Design review: a nanobody against ferredoxin

The target is ferredoxin, a small iron-sulfur protein that carries electrons; the chain used here may be one domain of it. The binder is a nanobody of 124 residues. Both chains are numbered sequentially from their first residue, not by an antibody scheme.

Target sequence: MADLSLKWKQNMHGKMFVDQSCIACDACVLAAPDNFKMDEDEGHAFVSKQPASAEEEAACKEAMDGCPVEAIGDFGEQEEA

Starting binder sequence: QVQLVESGGGLVQAGGSLRLSCAASRRDSSIYMMAWFRQAPGKEREFVAKIIHANGATTYGDSVKGRFTISRDKGKNTVYLQMDSLKPEDTAVYYCAAVIEEYEYGRPRYYVYWGQGTQVTVSS

The site on the target is built mostly from loops. One runs from Ser21 to Asp26 and mixes small, nonpolar and acidic residues. A second, Glu40 to Glu42, is strongly acidic. Ala27, Glu62, Pro68 and Val69 complete the surface. In the starting design, binder Lys50 formed salt bridges with target Asp26 and Glu40, Lys65 paired with Asp41, and Arg107 paired with Glu62. Binder Arg45 hydrogen-bonded to the backbone of Ser21. Tyr32 and Met33 in CDR1 covered Ala24 to Asp26, while Val99, Tyr110 and Val112 in CDR3 lay against a largely nonpolar patch that includes Ile23, Ala27, Pro68 and Val69.

All structures and outcomes below are computed: each effect is read from how a prediction model scored the interface, and none has been tested in the laboratory.

Each candidate was compared with the baseline, meaning the best design up to that point.

1. The first candidate carried T59S in CDR2 and Y110S in CDR3. Its predicted engagement of the target was reduced relative to the baseline, which stayed as it was. Thr59 had packed against target Glu40, and Ser59 hydrogen-bonded to it instead. Tyr110 had covered Ala27 and Pro68; Ser110 kept only Pro68. Tyr32 also lost its contacts with Asp26. The small serine probably covered too little nonpolar surface at position 110, though the two substitutions were not separated.

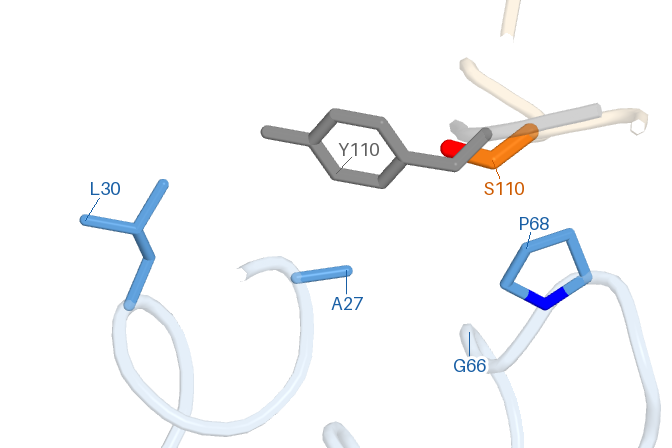
Y110S in close-up, with the old side chain in gray, the new one in orange and target residues Ala27, Leu30, Gly66 and Pro68 in blue. In every panel, a dashed line is a polar contact in that particular model; only those that persist from model to model count as bonds in the text.

2. The next candidate combined I52R in CDR2 with E101R in CDR3. Together they probably left the binder holding the target much less tightly, and the baseline was kept. Ile52 had made only slight contact with target Asp26, and Glu101 had no lasting contact. The model could not place the variant reliably, so the new arginines' contacts are unknown. An arginine near Asp26 looks attractive on charge alone, but charge was apparently not enough here.

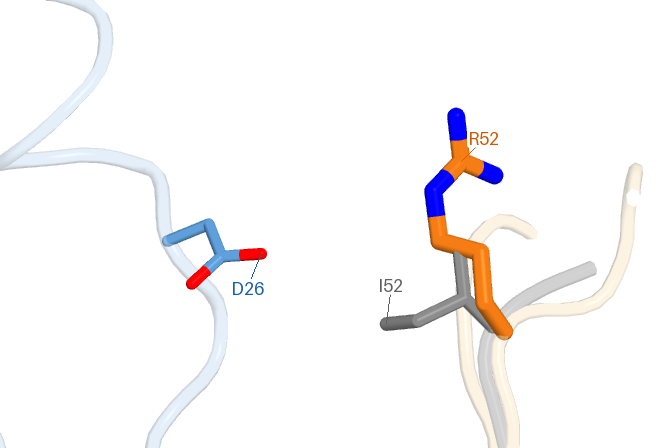
I52R near target Asp26, with the variant laid onto the earlier design's pose.

3. R109L and Y111G, both in CDR3, were tried together. The predicted outcome was a strongly destabilized complex, so neither was carried forward. Arg109 had no steady partner on the target, and Tyr111 only grazed Pro68. The variant had no dependable predicted position. With so little contact to lose, the interface does not explain the size of the drop; the two residues may have mattered more to the shape of the loop.

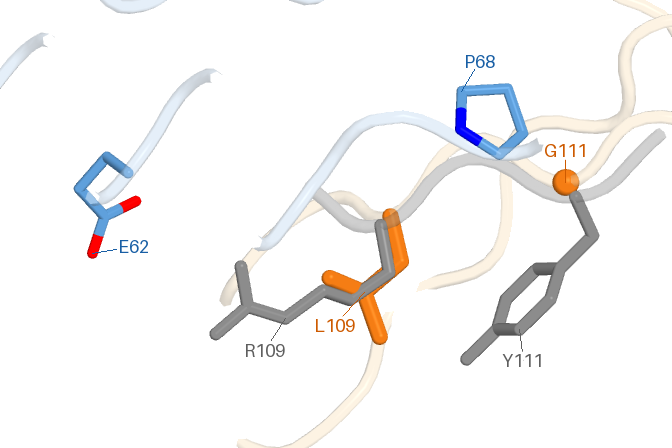
R109L and Y111G near target Glu62 and Pro68, with the variant laid onto the earlier design's pose.

4. This candidate paired K50H in CDR2 with Y110L in CDR3. For this variant the predicted binding affinity declined sharply, and the baseline stood. Lys50 had bridged Asp26 and Glu40 and hydrogen-bonded to the backbone of Ala24, while Tyr110 had packed on Ala27 and Pro68. No trustworthy pose came back for the replacements. Histidine is shorter than lysine and mostly uncharged at neutral pH, so it was probably a poor substitute between two acids. Y110L may have contributed too.

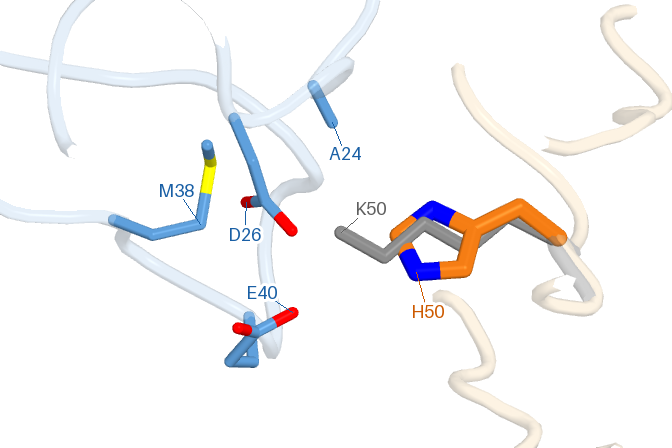
K50H near target Ala24, Asp26, Met38 and Glu40, with the variant laid onto the earlier design's pose.

5. Y110W and V112T changed two CDR3 residues facing the nonpolar patch. Under this pair, predicted affinity for the target went down by a large margin, and the baseline was unchanged. Tyr110 had rested on Ala27 and Pro68, and Val112 on Ile23, Pro68 and Val69. The model gave no firm placement for the variant. Threonine puts a polar group where valine had met nonpolar neighbors, which may have hurt; the share due to the bulkier tryptophan is unknown.

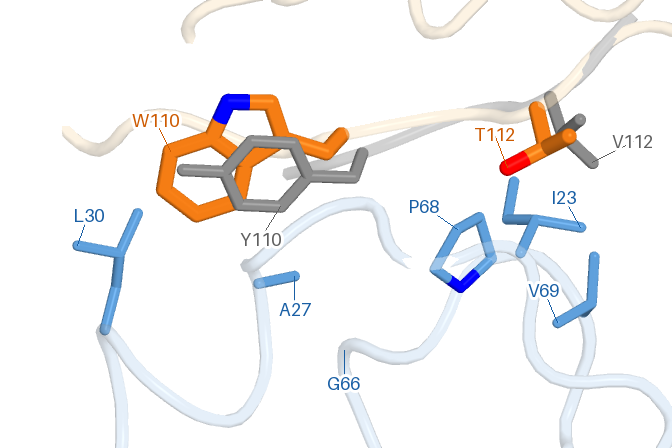
Y110W and V112T near target Ile23, Ala27, Leu30, Gly66, Pro68 and Val69, with the variant laid onto the earlier design's pose.

6. N55D and T59A were both made in CDR2. On the target this was a probable improvement, and both substitutions entered the baseline. Residue 55 had no steady target contact either as asparagine or as aspartate. Ala59 still packed on target Glu40, as Thr59 had. The contacts therefore do not explain the gain, and nothing here shows which substitution produced it.

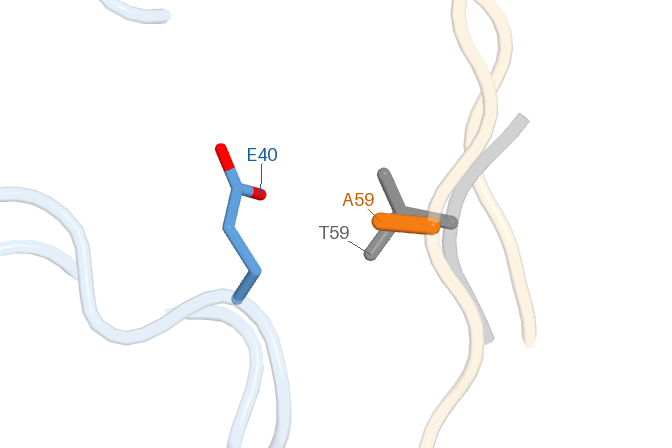
T59A in close-up beside target Glu40.

7. Y110R and V112A returned to the two CDR3 positions on the nonpolar patch. Predicted engagement improved relative to the baseline, and both were carried forward. Arg110 kept the packing on Ala27 and Pro68 and added a hydrogen bond to the backbone of Gly66. Ala112 kept Pro68 but gave up Ile23 and Val69, while Met33 and Val99 moved onto Ile23. Arginine is long and polar enough to pack and hydrogen-bond at once, a likely but unisolated source of the gain.

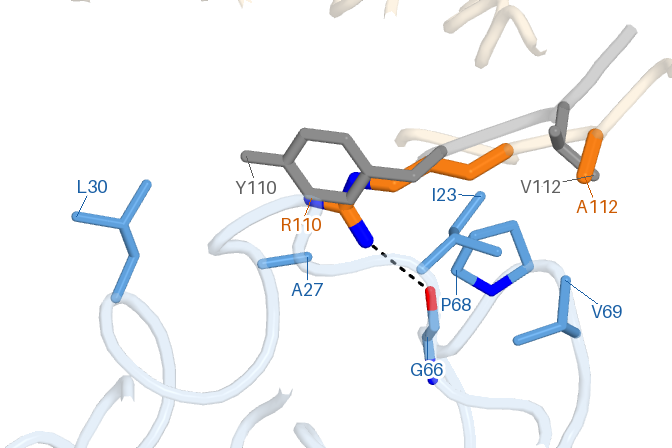
Y110R and V112A near target Ile23, Ala27, Leu30, Gly66, Pro68 and Val69.

8. Y32F and M33I altered neighboring CDR1 residues. The pair probably left the binder gripping the target far less tightly, and it was dropped. In the baseline Tyr32 packed on Cys25, and Met33 on Ile23 and Cys25. The variant's pose was too uncertain to read. Phenylalanine lacks tyrosine's hydroxyl, but that group had no listed hydrogen bond in this baseline, so the contacts leave the size of the loss unexplained.

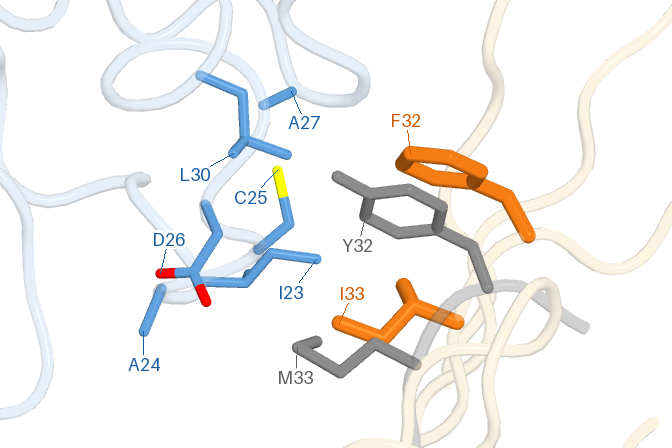
Y32F and M33I near target Ile23, Ala24, Cys25, Asp26, Ala27 and Leu30.

9. Y111F and A112S were small changes in CDR3. Their predicted outcome was a badly destabilized complex, and the baseline remained. Tyr111 touched Pro68 only lightly, whereas Ala112 packed against it. No settled arrangement was predicted for the new pair. Serine is close to alanine in size but polar, which may suit the nonpolar surroundings less well. Y111F could equally be responsible.

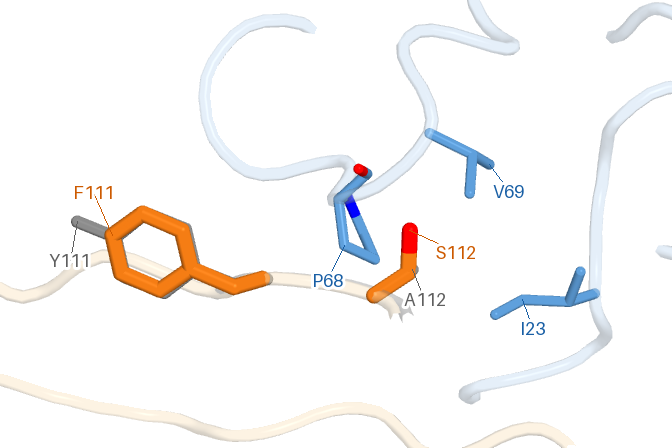
Y111F and A112S near target Ile23, Pro68 and Val69, with the variant laid onto the earlier design's pose.

10. R110I and A112K exchanged the character of the two positions, making one nonpolar and the other charged. For this variant the predicted affinity fell steeply, and neither substitution was retained. Arg110 had packed on Ala27 and Pro68 and hydrogen-bonded to the backbone of Gly66; Ala112 had packed on Pro68. The model could not settle the new complex. Isoleucine's side chain cannot hydrogen-bond, so the link to Gly66 could not have been kept.

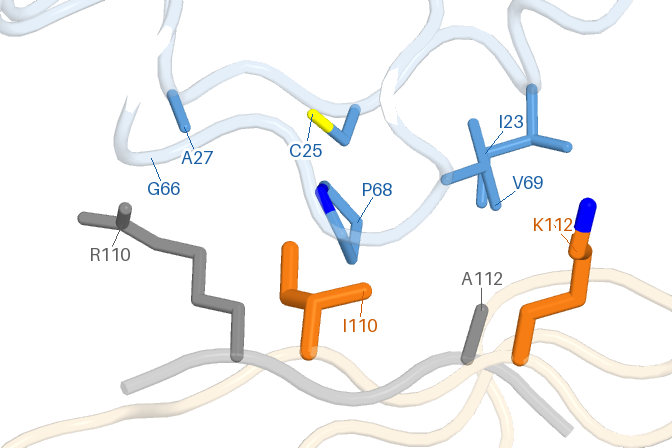
R110I and A112K near target Ile23, Cys25, Ala27, Gly66, Pro68 and Val69.

11. R110T and A112L went into the same two positions. Under them, predicted affinity dropped heavily, and the baseline held. The contacts at stake were again those of Arg110 with Ala27, Pro68 and the Gly66 backbone, and of Ala112 with Pro68. The predicted placement was not reliable. Threonine is much shorter than arginine and may not have spanned the same surface; the larger leucine at position 112 is an equally open suspect.

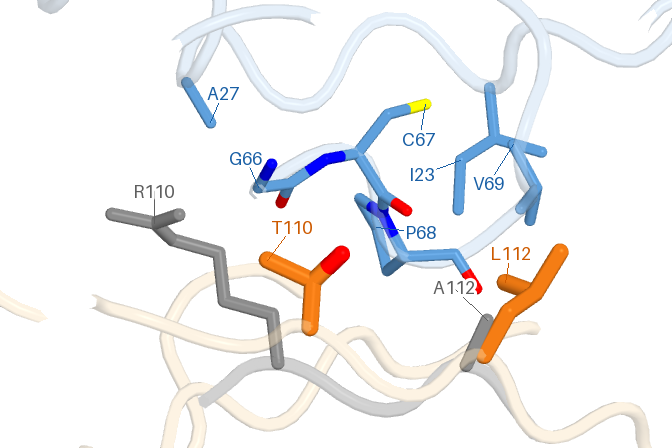
R110T and A112L near target Ile23, Ala27, Gly66, Cys67, Pro68 and Val69, with the variant laid onto the earlier design's pose.

12. Y32F was tried again, this time with A112I. On the target this was a probable and severe impairment, so the baseline did not change. Tyr32 had packed on Cys25 and Ala112 on Pro68, but the variant gave no usable pose. Isoleucine is bulkier than alanine and may have crowded this part of the interface. Y32F had now scored badly with two different partners, though it was never tried alone.

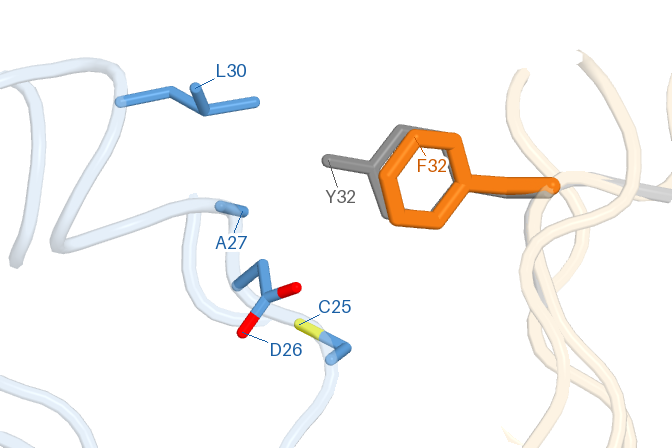
Y32F near target Cys25, Asp26, Ala27 and Leu30, with the variant laid onto the earlier design's pose.

13. V99Y and A112W placed two large aromatic residues in CDR3. Predicted engagement was greatly reduced relative to the baseline, and both were rejected. Val99 had packed on Ile23 and Pro68. Tyr99 instead met Cys25, Asp26 and Ala27, with hydrogen bonds to Asp26 and to the backbone of Ala27, and Trp112 reached Ile23, Cys25 and Pro68. The binder sat differently on the target. These added contacts do not explain the loss, but the bulk may have forced the shift.

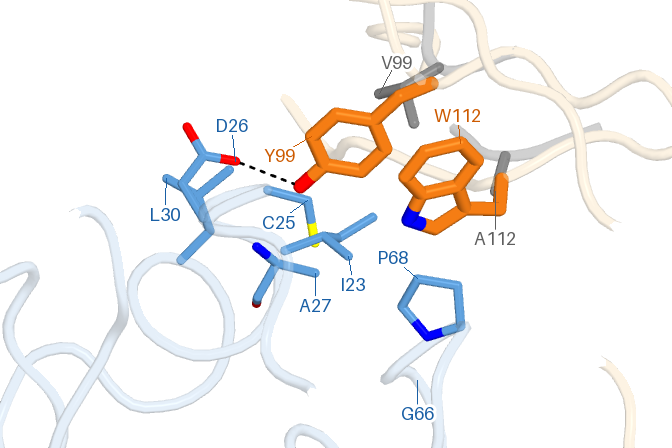
V99Y and A112W near target Ile23, Cys25, Asp26, Ala27, Leu30, Gly66 and Pro68, with the old binder laid onto the new pose.

14. R110S and Y111D shortened one CDR3 side chain and gave its neighbor a negative charge. Together they probably left the binder holding on much less tightly, and they were not adopted. Ser110 lost Ala27 and the Gly66 hydrogen bond, keeping only a faint touch on Pro68, and Asp111 touched Pro68 just as faintly. Tyr32 also lost Cys25, and Ala59 lost Glu40. Serine was probably too small to replace arginine's contacts.

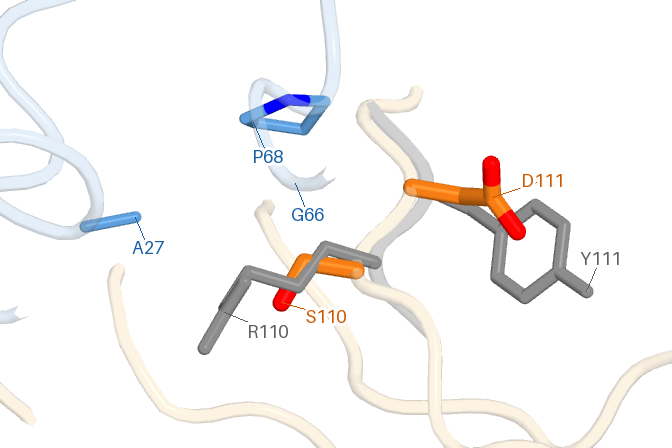
R110S and Y111D near target Ala27, Gly66 and Pro68.

15. R110G and Y111L followed at the same neighboring positions. The predicted outcome was a strongly destabilized complex, and the baseline was retained. Arg110's packing on Ala27 and Pro68 and its hydrogen bond to Gly66 were at stake, along with Tyr111's light touch on Pro68. The new pose could not be trusted. Glycine has no side chain with which to make any of Arg110's contacts, a likely part of the loss.

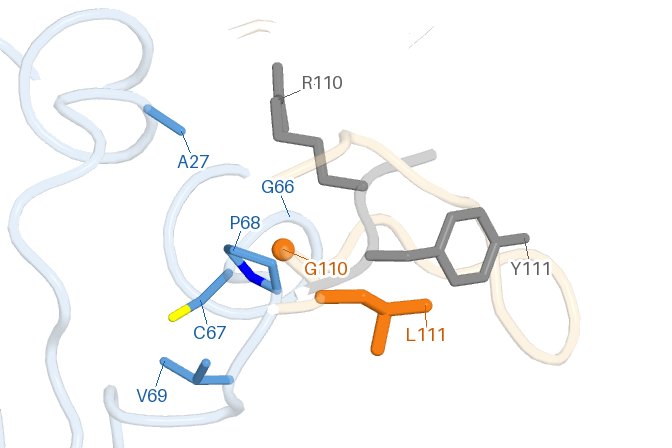
R110G and Y111L near target Ala27, Gly66, Cys67, Pro68 and Val69, with the variant laid onto the earlier design's pose.

16. I52Y in CDR2 was combined with R110H in CDR3. For this variant the predicted binding affinity improved, and both substitutions joined the baseline. Tyr52 packed on Asp26, which Ile52 had barely met. His110 kept Ala27 and Pro68 but lost the hydrogen bond to Gly66. Tyr32 gained both packing and a hydrogen bond with Asp26. The larger, aromatic Tyr52 may have helped by covering more of Asp26, but the pair was not split.

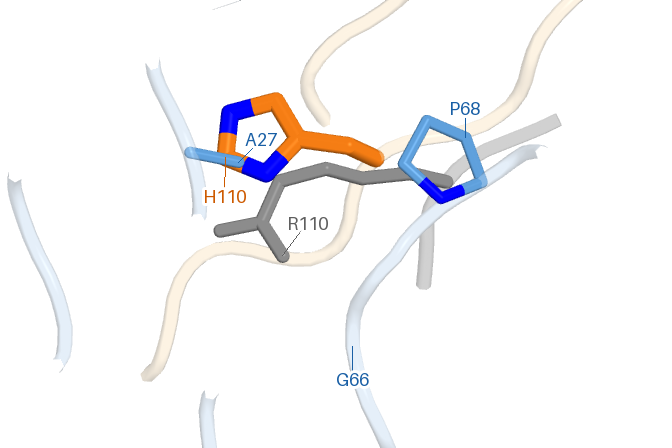
R110H near target Ala27, Gly66 and Pro68.

17. Y52F and Y111P came next. Under this pair, predicted affinity went down very markedly, and the baseline stayed in place. Tyr52 had packed on Asp26, and Tyr111 had only brushed Pro68. The variant could not be positioned with confidence. Phenylalanine keeps the ring and loses only the hydroxyl, whereas proline restricts the backbone and may have disturbed the loop. The data cannot divide the blame.

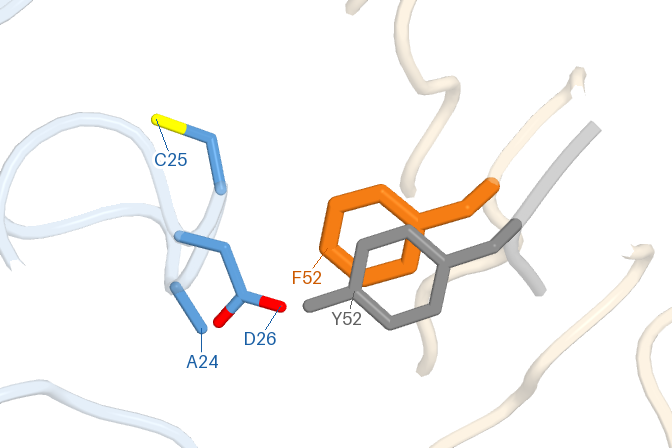
Y52F near target Ala24, Cys25 and Asp26.

18. Y32Q and Y52I replaced both tyrosines next to Asp26, the second reverting to the starting residue. On the target this was a probable impairment, and the baseline was kept. Tyr32 had packed on and hydrogen-bonded to Asp26; Gln32 only skimmed Cys25, Asp26 and Ala27. Ile52 also fell back to a slight touch on Asp26. Losing two aromatic rings probably weakened the cover over this acid.

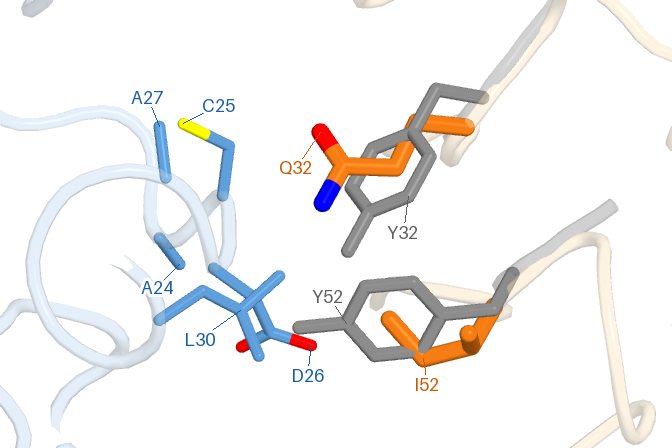
Y32Q and Y52I near target Ala24, Cys25, Asp26, Ala27 and Leu30.

The overall best was the candidate with I52Y and R110H, built on the earlier gains. Relative to the start it carried I52Y, N55D, T59A, Y110H and V112A, and it was predicted to bind far better, with moderate confidence in the modelled interface.

Final binder sequence: QVQLVESGGGLVQAGGSLRLSCAASRRDSSIYMMAWFRQAPGKEREFVAKIYHADGATAYGDSVKGRFTISRDKGKNTVYLQMDSLKPEDTAVYYCAAVIEEYEYGRPRHYAYWGQGTQVTVSS

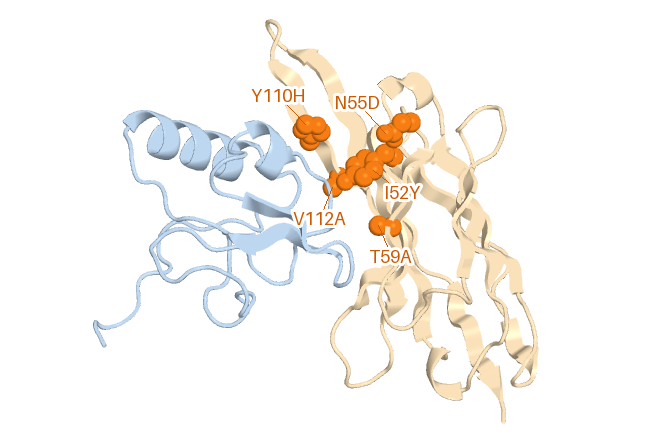
The whole final complex, with the target in pale blue, the binder in pale orange and the side chains that differ from the start as orange spheres.

What this target wants from a binder, as far as the predictions show, is positive charge against its acids and well-fitted side chains over its nonpolar patch. Lys50, Lys65 and Arg107 of the binder face target Glu40, Asp41 and Glu62, and Arg45 hydrogen-bonds to the backbone of the Gln20 to Cys22 loop. Of these only Lys50 was varied, and its one replacement, histidine, came with a second change and did badly.

Around target Asp26, the predictions favor tyrosine at binder positions 32 and 52. Every replacement of either in designs that carried it scored worse, but always alongside another substitution. At position 59, alanine was part of a gain and serine part of a loss, both while touching Glu40, so contact alone does not settle that choice.

Position 110 needs a side chain that covers Ala27 and Pro68. Arginine and histidine both appeared in improved designs; serine, threonine, glycine, leucine, isoleucine and tryptophan all appeared in worse ones. At position 112, alanine is favored over polar, charged or larger side chains, although valine served in the starting design. Tyr111 is best left alone: glycine, phenylalanine, aspartate, leucine and proline all coincided with large losses, despite its slight contact. None of these residues was tested singly, so single substitutions at 52, 110, 111 and 112 would teach the most next.